Mutations in a nanobody designed against a bacterial NUDIX domain-containing protein

The target was a bacterial NUDIX domain-containing protein: MDVQPPERRPSIRVIALAIAWRGDELLLLSGTDEVKGDRFLRPPGGGVEFGETSGTTVEREMMEEFGARVVLKRFLGVIEDVFIYRGEVGHQVAFLHEVEFEDSAFYALEAIEFIEAEWDGPATWRPLASLASGPDRLVPEGLFEILSAARCGE

The starting nanobody, numbered sequentially, was: EVQLLESGGGLVQPGGSLRLSCAASGRLSSDYDMAWFRQAPGKERELVSEIDYSGSTYYADSVKGRFTISRDNSKNTLYLQMNSLKPEDTAVYYCNAFLLFFRPAVEYWGQGTLVTVSS

Folding the sequences together gives this model.
């Protein structure tokens, strides 16, 4: 449906992202920016609700998205992110939390089915090294550098 | 695909009240901002009220103090309590769900429910 809605109010979202490792692989979701015509990869997570900490948000979002309990391991920092998605300016602050699945069966899956119907398929494990030169961009911007530094121990 | 369905519109006298509901047909992530828009005959569609992903609310000046937005995520339902209705509130009211950040999210619109305020 080609709808011409009125312009929405600009806002700054606060989000929290779950960084889950299987060896050197990162758990990522896939999306497509139809305006730019490119694909992107992002860790799971979502919006911080009023009264939540960002760690609690990651725990809640992993349960909502995958039916999975996770343990918070390490806080990796914050990304300030101003971007264009589908022709609109987006603005967010992203808290980054390393997590582990309580149920180790998740690490045996090649694809983890998403409960929500809005993604371009299941979450998949992707080698971090493949994201340095691959065609799909890792979002938010700056995440690759943070993860690379964390894996190298400095 | 999620469908949004509004209900609760109708004819009411000035000073009366109505409660609009908007039910989602599938699970709708708590990350969506949800809103009510309205369109009066011959006018542009305008934002009436919004409740964002964090629970923060917004009201247009013309309805502030009279209308109350709320959502029940467990029931995938958005509400608009409309009190002290005036003839200028006459419009088709539309439910909207919107998500703008890196995921395959879309904007959903309901079909609308007519509210008529007349003596």
């Amino acid at each position: 449906m080609d709808v011409q809605p009125p312009e929405r109010r600009p806002s700054i979202r606060v989000i929290a992202l779950a960084i889950a490792w299987r060896g050197d692989e990162l758990l990522l979701l896939s999306g497509t920016d139809e305006v730019k015509g490119d694909r992107f990869l992002r860790p799971p997570g979502g919006g911080v609700e009023f009264g939540e900490t960002s760690g609690t948000t990651v725990e809640r979002e992993m349960m909502e998205e995958f039916g999975a309990r996770v343990v918070l391991k390490r806080f990796l920092g914050v990304i300030e992110d101003v971007f264009i998605y589908r022709g609109e300016v987006g603005h967010q602050v992203a808290f980054l939390h390393e997590v582990e699945f309580e149920d180790s069966a998740f690490y045996a899956l090649e694809a983890i089915e998403f409960i929500e119907a809005e993604w371009d398929g299941p979450a998949t494990w992707r080698p971090l090294a493949s994201l340095a030169s691959g065609p799909d961009r890792l979002v938010p911007e700056g995440l690759f550098e943070i993860l690379s530094a964390a894996r190298c121990g400095e | 695909e999620v469908q949004l369905l509004e209900s609760g519109g109708g004819l009411v006298q000035p000073g009366g009240s109505l409660r609009l509901s908007c039910a989602a047909s599938g699970r709708l992530s708590s990350d969506y901002d949800m809103a009510w828009f309205r369109q009066a005959p011959g006018k542009e569609r305008e934002l009436v009220s919004e409740i964002d992903y964090s629970g923060s609310t917004y009201y247009a000046d013309s309805v502030k103090g009279r209308f109350t937005i709320s959502r029940d995520n467990s029931k995938n339902t958005l509400y608009l309590q409309m009190n002290s209705l005036k003839p200028e509130d006459t419009a088709v009211y539309y439910c909207n769900a919107f998500l703008l950040f890196f995921r395959p999210a879309v904007e959903y619109w309901g079909q609308g429910t007519l509210v008529t305020v007349s003596s």

All structures and changes in binding were predicted by computer, and none was measured experimentally.

The first mutant combined Phe98Leu and Val106Ile in CDR3 and was predicted to improve binding. Leu98 lay against target Arg8 as phenylalanine had, and position 106 remained peripheral. These contacts did not explain the gain, although binder Glu50 and Leu100 now packed against target Arg8 and Arg13, respectively. This became the working design.

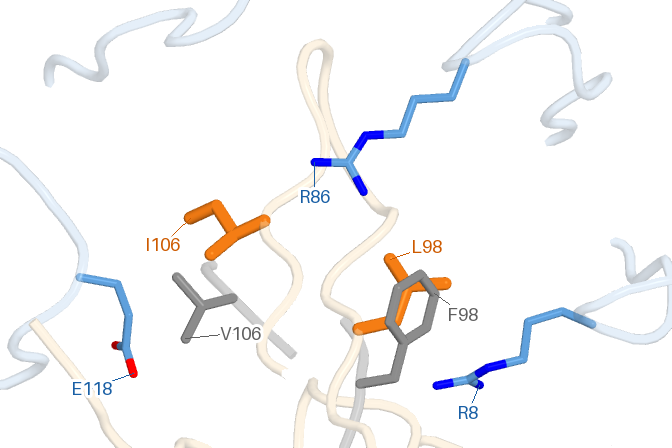
Phe98Leu and Val106Ile (old side chains gray, new orange) with target Arg8, Arg86 and Glu118 (blue). Here and below, any dashes link polar atoms that lie close in one sampled model; only those that persist from model to model count as bonds in the text.

With Leu98Val and Leu100Lys in CDR3, the modelled interaction got weaker. Val98 still met target Arg8, but Lys100 lost leucine's contacts with target Phe83 and Tyr85, rings that probably suited a nonpolar neighbor better. Neither mutation was kept.

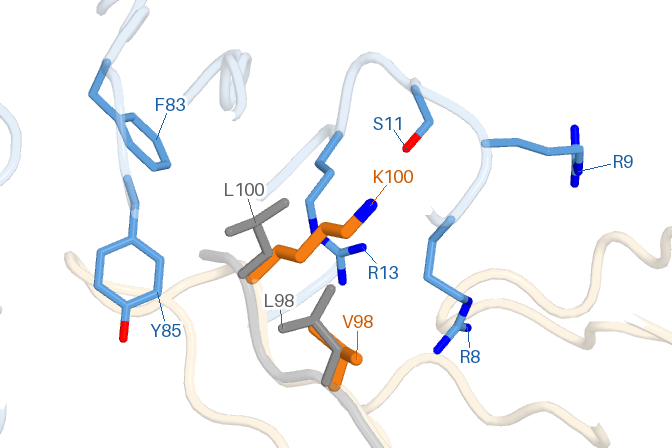
Leu100Lys and Leu98Val with target Arg8, Arg13, Phe83 and Tyr85.

Tyr53Trp in CDR2, with Phe101Ile and Pro104Tyr in CDR3, was predicted to strengthen binding. The nanobody shifted, Trp53 retained contact with target Arg13, and residue 101 moved from around target Ile15 to Phe40 and Trp119. Whereas Pro104 had touched target Asp33 and Phe40, Tyr104 also reached Lys36, Asp38, Arg137 and Val139. A large ring with a polar tip plausibly suited this mixed surface, though its contribution was not isolated. All three mutations entered the working design.

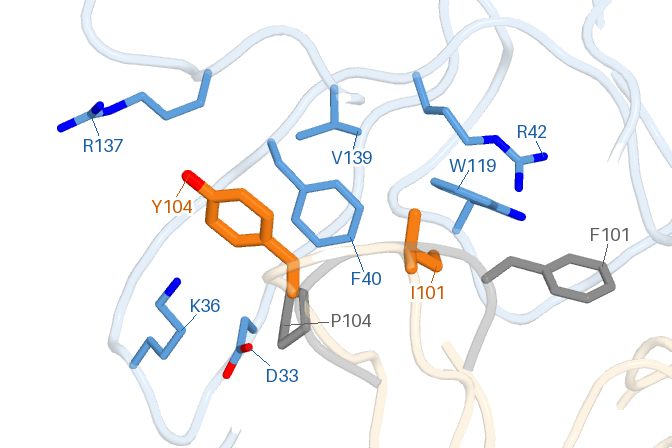
Pro104Tyr and Phe101Ile with target Lys36, Phe40, Trp119, Arg137 and Val139.

A mutant carrying Leu28Arg (CDR1), Ser56Asp (CDR2) and Leu99Asn (CDR3) was much less likely to bind, by the model, and was dropped. Arg28 formed new salt bridges with target Glu49 and Glu64, while Asp56 and Asn99 hardly engaged. The nanobody moved and CDR1 lost its hydrogen bonds to target Ala117 and Glu118, perhaps outweighing the new charge pairs.

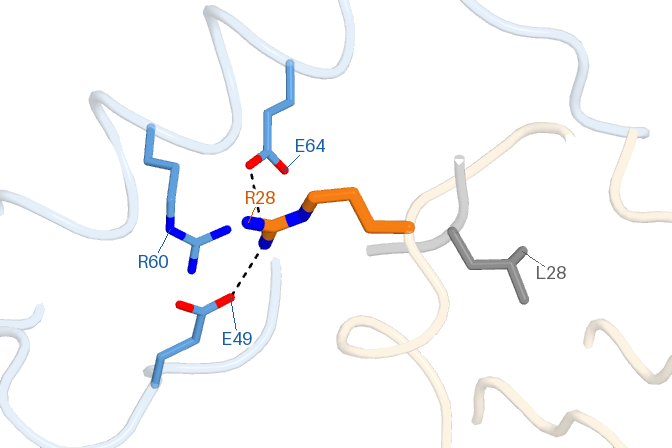
Leu28Arg with target Glu49, Arg60 and Glu64, the earlier binder overlaid on the new pose.

Tyr32Lys in CDR1 and Asp52Gln in CDR2 were predicted to impair binding severely and were discarded. Lys32 replaced ring packing against target Glu118 with a salt bridge, but binder Ser29 lost its hydrogen bond to that residue. Gln52 only grazed the target. Charge pairing may have been a poor substitute for the ring.

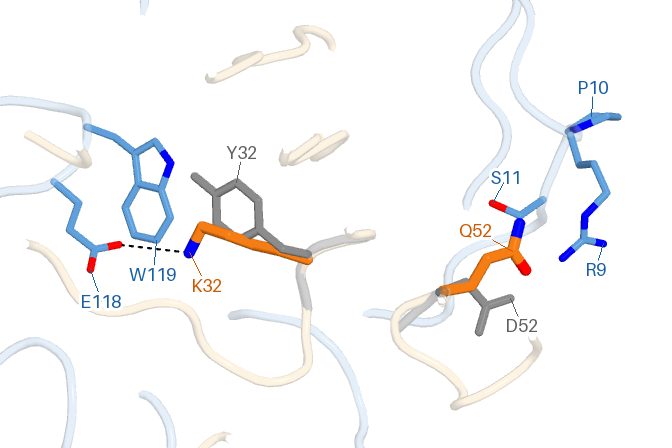
Tyr32Lys and Asp52Gln with target Arg9, Ser11 and Glu118, the earlier binder overlaid.

The modelled interaction became far weaker with Asp31Gln in CDR1 and Arg103Met in CDR3. Gln31 lost a hydrogen bond to the target Gly47 backbone. In an altered pose, Met103 found nonpolar contacts with target Phe40, Phe83 and Val139, but could not reproduce arginine's salt bridge to Asp81. The working design was unchanged.

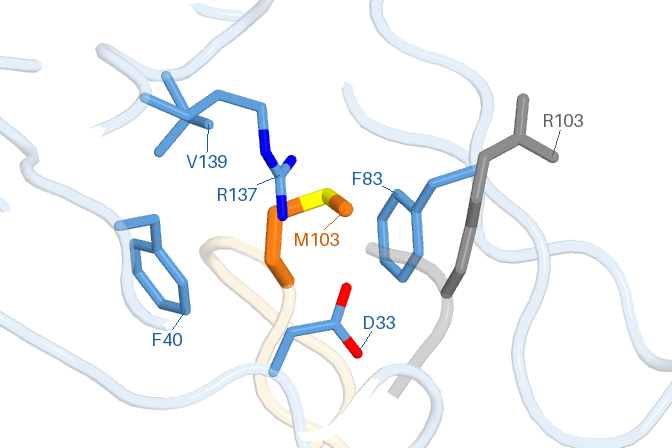
Arg103Met with target Phe40, Phe83 and Val139, the earlier binder overlaid.

Arg27Asp and Tyr32His in CDR1, plus Glu50Gln in CDR2, were predicted to be very harmful and were not retained. Residue 27 left target Ile115 and Ala117, and His32 had no stable partner. Gln50 hydrogen-bonded to target Arg8, but lacked the charge for the former salt bridge.

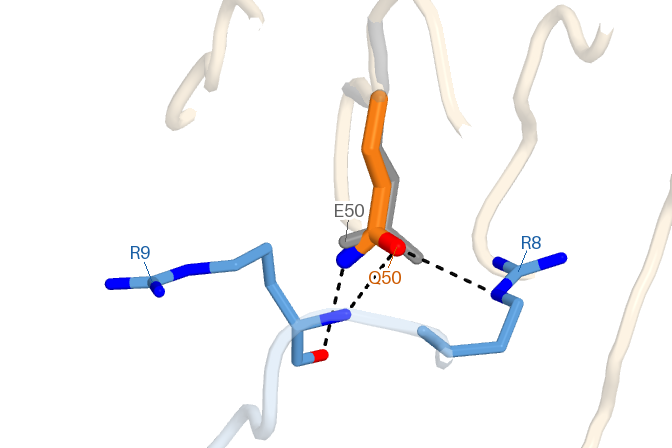
Glu50Gln with target Arg8 and Arg9, the earlier binder overlaid.

Combining Glu50Arg with the CDR3 mutations Leu100Tyr and Tyr104Phe made binding much less likely, by the model. This mutant could not be placed reliably and was set aside. Repulsion between binder Arg50 and target Arg8 was one possible cause.

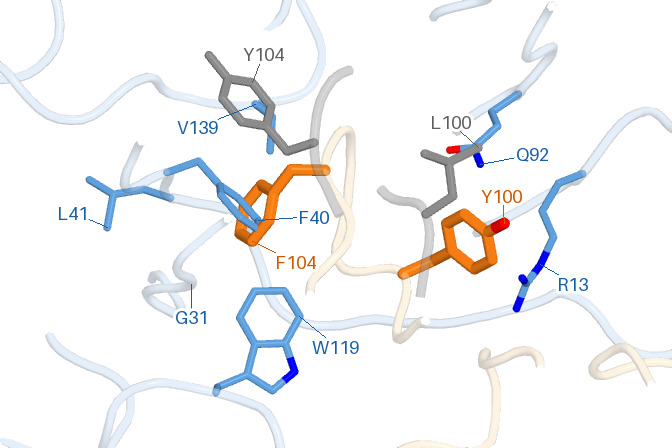
Tyr104Phe and Leu100Tyr overlaid on the earlier pose, with target Arg13, Phe40, Gln92 and Trp119.

Tyr58Asp in CDR2 and Leu99Phe in CDR3 were predicted to be helpful. Leu99 had only brushed target Arg13, whereas Phe99 rested against target Trp119, plausibly a favorable aromatic pairing. Asp58 came just within reach of the oppositely charged target Arg9. Both joined the working design.

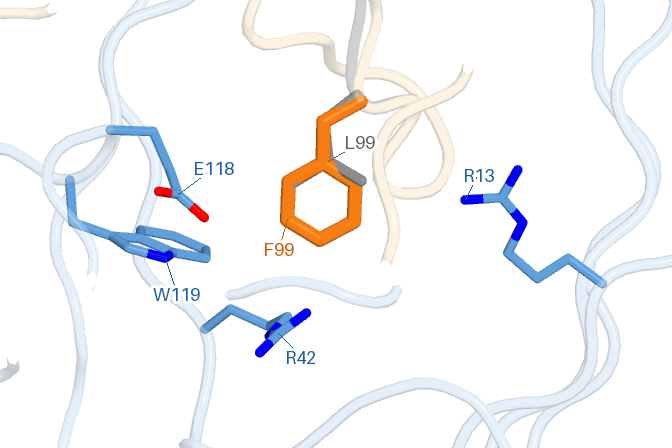
Leu99Phe with target Arg13, Arg42, Glu118 and Trp119.

Together, Tyr32Phe, Leu100Asp and Tyr104Phe were predicted to weaken binding greatly and were rejected. Asp100 lost the packing against target Phe83 and Tyr85 and a backbone hydrogen bond to Gln92, again suggesting that charge fitted poorly there. As the nanobody moved, Phe104 left tyrosine's site for target Trp119 and Asp120, and Phe32 disengaged from target Glu118.

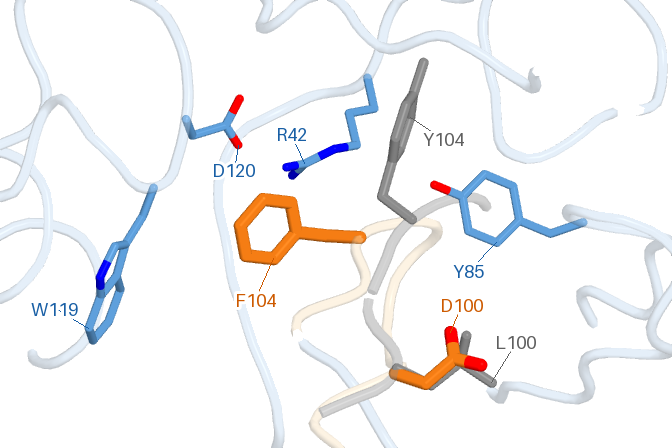
Tyr104Phe and Leu100Asp with target Tyr85, Trp119 and Asp120, the earlier binder overlaid.

With Asp33Glu in CDR1 and Tyr104Gln, the modelled interaction got much weaker. The longer Glu33 paired with target Arg8 instead of Arg13 in a changed pose. Of tyrosine's broad footprint on the target, Gln104 preserved only Phe40. Neither was carried forward.

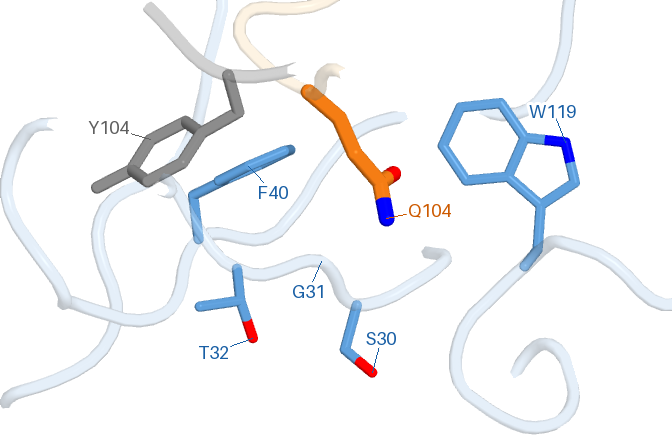
Tyr104Gln with target Thr32, Phe40 and Trp119, the earlier binder overlaid.

Asp52Glu in CDR2 and Glu107Tyr in CDR3 were predicted to impair binding sharply and were dropped. No dependable pose emerged. Asp52 had lacked a steady partner, so removing the salt bridge from binder Glu107 to target Arg86 was the more obvious, though unproven, explanation.

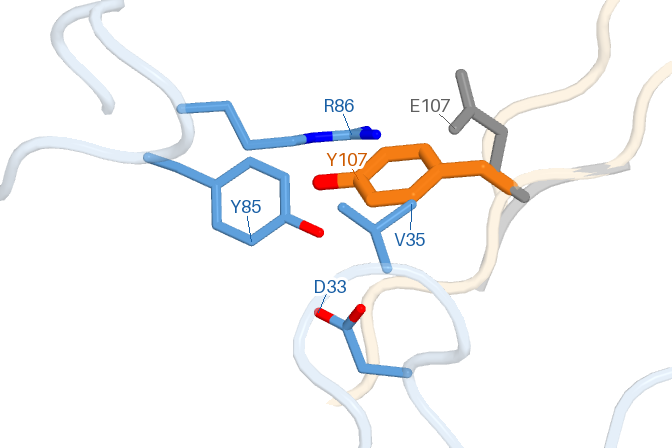
Glu107Tyr overlaid on the earlier pose, with target Val35, Tyr85 and Arg86.

The mutant with Tyr32Ser and, in CDR3, Arg103Thr and Ala105Arg was far less likely to bind, by the model, and was discarded. Its placement was uncertain. Thr103 could not supply the earlier salt bridges to target Asp81 and Glu141, and Arg105 may have been too bulky for alanine's place against target Tyr85.

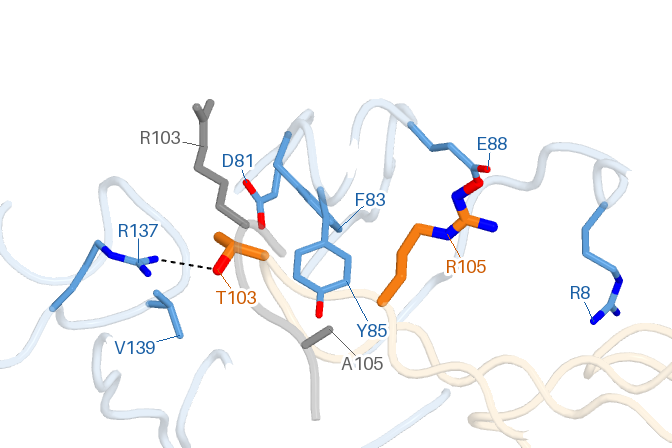
Arg103Thr and Ala105Arg with target Asp81, Phe83 and Tyr85.

In CDR3, Leu98Ile and Tyr108Arg were predicted to be strongly harmful. Ile98 still touched target Arg8, but Arg108, despite its complementary charge, lost tyrosine's packing and hydrogen bond with target Glu118. The nanobody shifted and also lost its contacts with target Ala117. The working design stayed as it was.

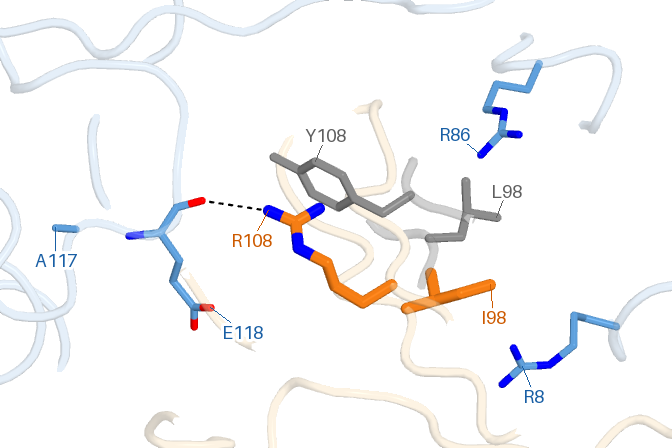
Leu98Ile and Tyr108Arg with target Arg8, Ala117 and Glu118, the earlier binder overlaid.

Pairing Tyr32Phe with Ser56Arg made the modelled interaction stronger, and both were kept. Phe32 remained against target Glu118, suggesting that the hydroxyl was dispensable. Arg56 lay against target Arg9, which serine had only skimmed. Arginines can stack despite their like charges, which may have applied here.

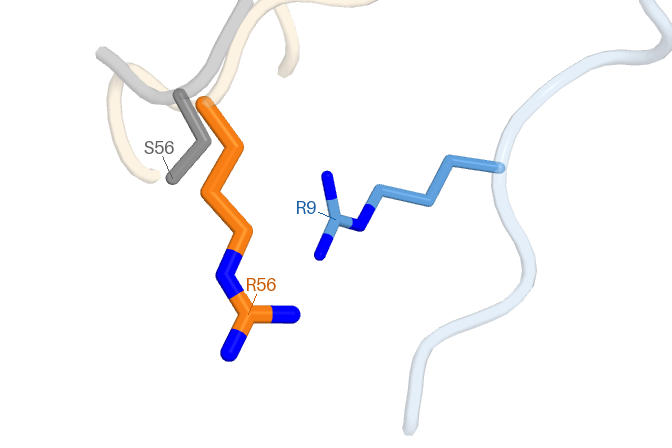
Ser56Arg with target Arg9.

The best design carried Tyr32Phe, Tyr53Trp, Ser56Arg, Tyr58Asp, Phe98Leu, Leu99Phe, Phe101Ile, Pro104Tyr and Val106Ile, and was predicted to bind far better than the starting nanobody, with a confidently modelled interface. Its sequence was: EVQLLESGGGLVQPGGSLRLSCAASGRLSSDFDMAWFRQAPGKERELVSEIDWSGRTDYADSVKGRFTISRDNSKNTLYLQMNSLKPEDTAVYYCNALFLIFRYAIEYWGQGTLVTVSS

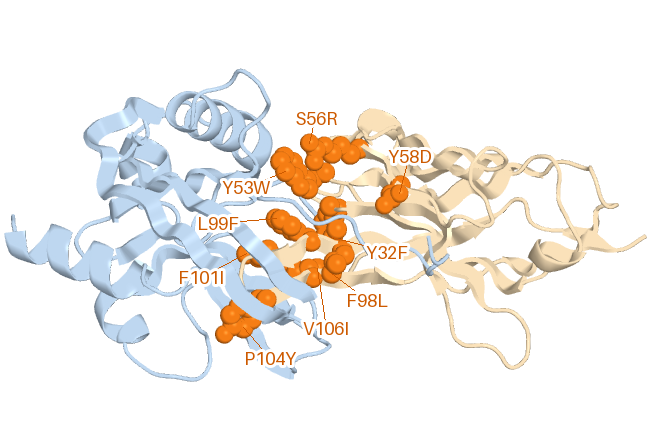
The final complex, with the target pale blue, the binder pale orange and side chains differing from the start as orange spheres.

Overall, the predictions favored an interface carried largely by CDR3, although mutations always came in groups and individual preferences remained inferences. Nonpolar side chains suited binder positions 100 to 102: leucine against target Phe83 and Tyr85, isoleucine against Phe40 and Trp119, and phenylalanine among Ile15, Phe83 and Val139. Binder Tyr104 covered the surface around target Phe40, binder Arg103 paired with target Asp81 and Glu141, and binder Glu107 with target Arg86. Acidic binder residues at 33 and 50 matched target Arg13 and Arg8, while aromatic rings at binder positions 32 and 108 lay against target Glu118. The predictions disfavored mutants that put a charge at binder position 100, replaced Tyr104, removed these salt bridges, or gained new charge pairs at the expense of contacts with target Ala117 and Glu118.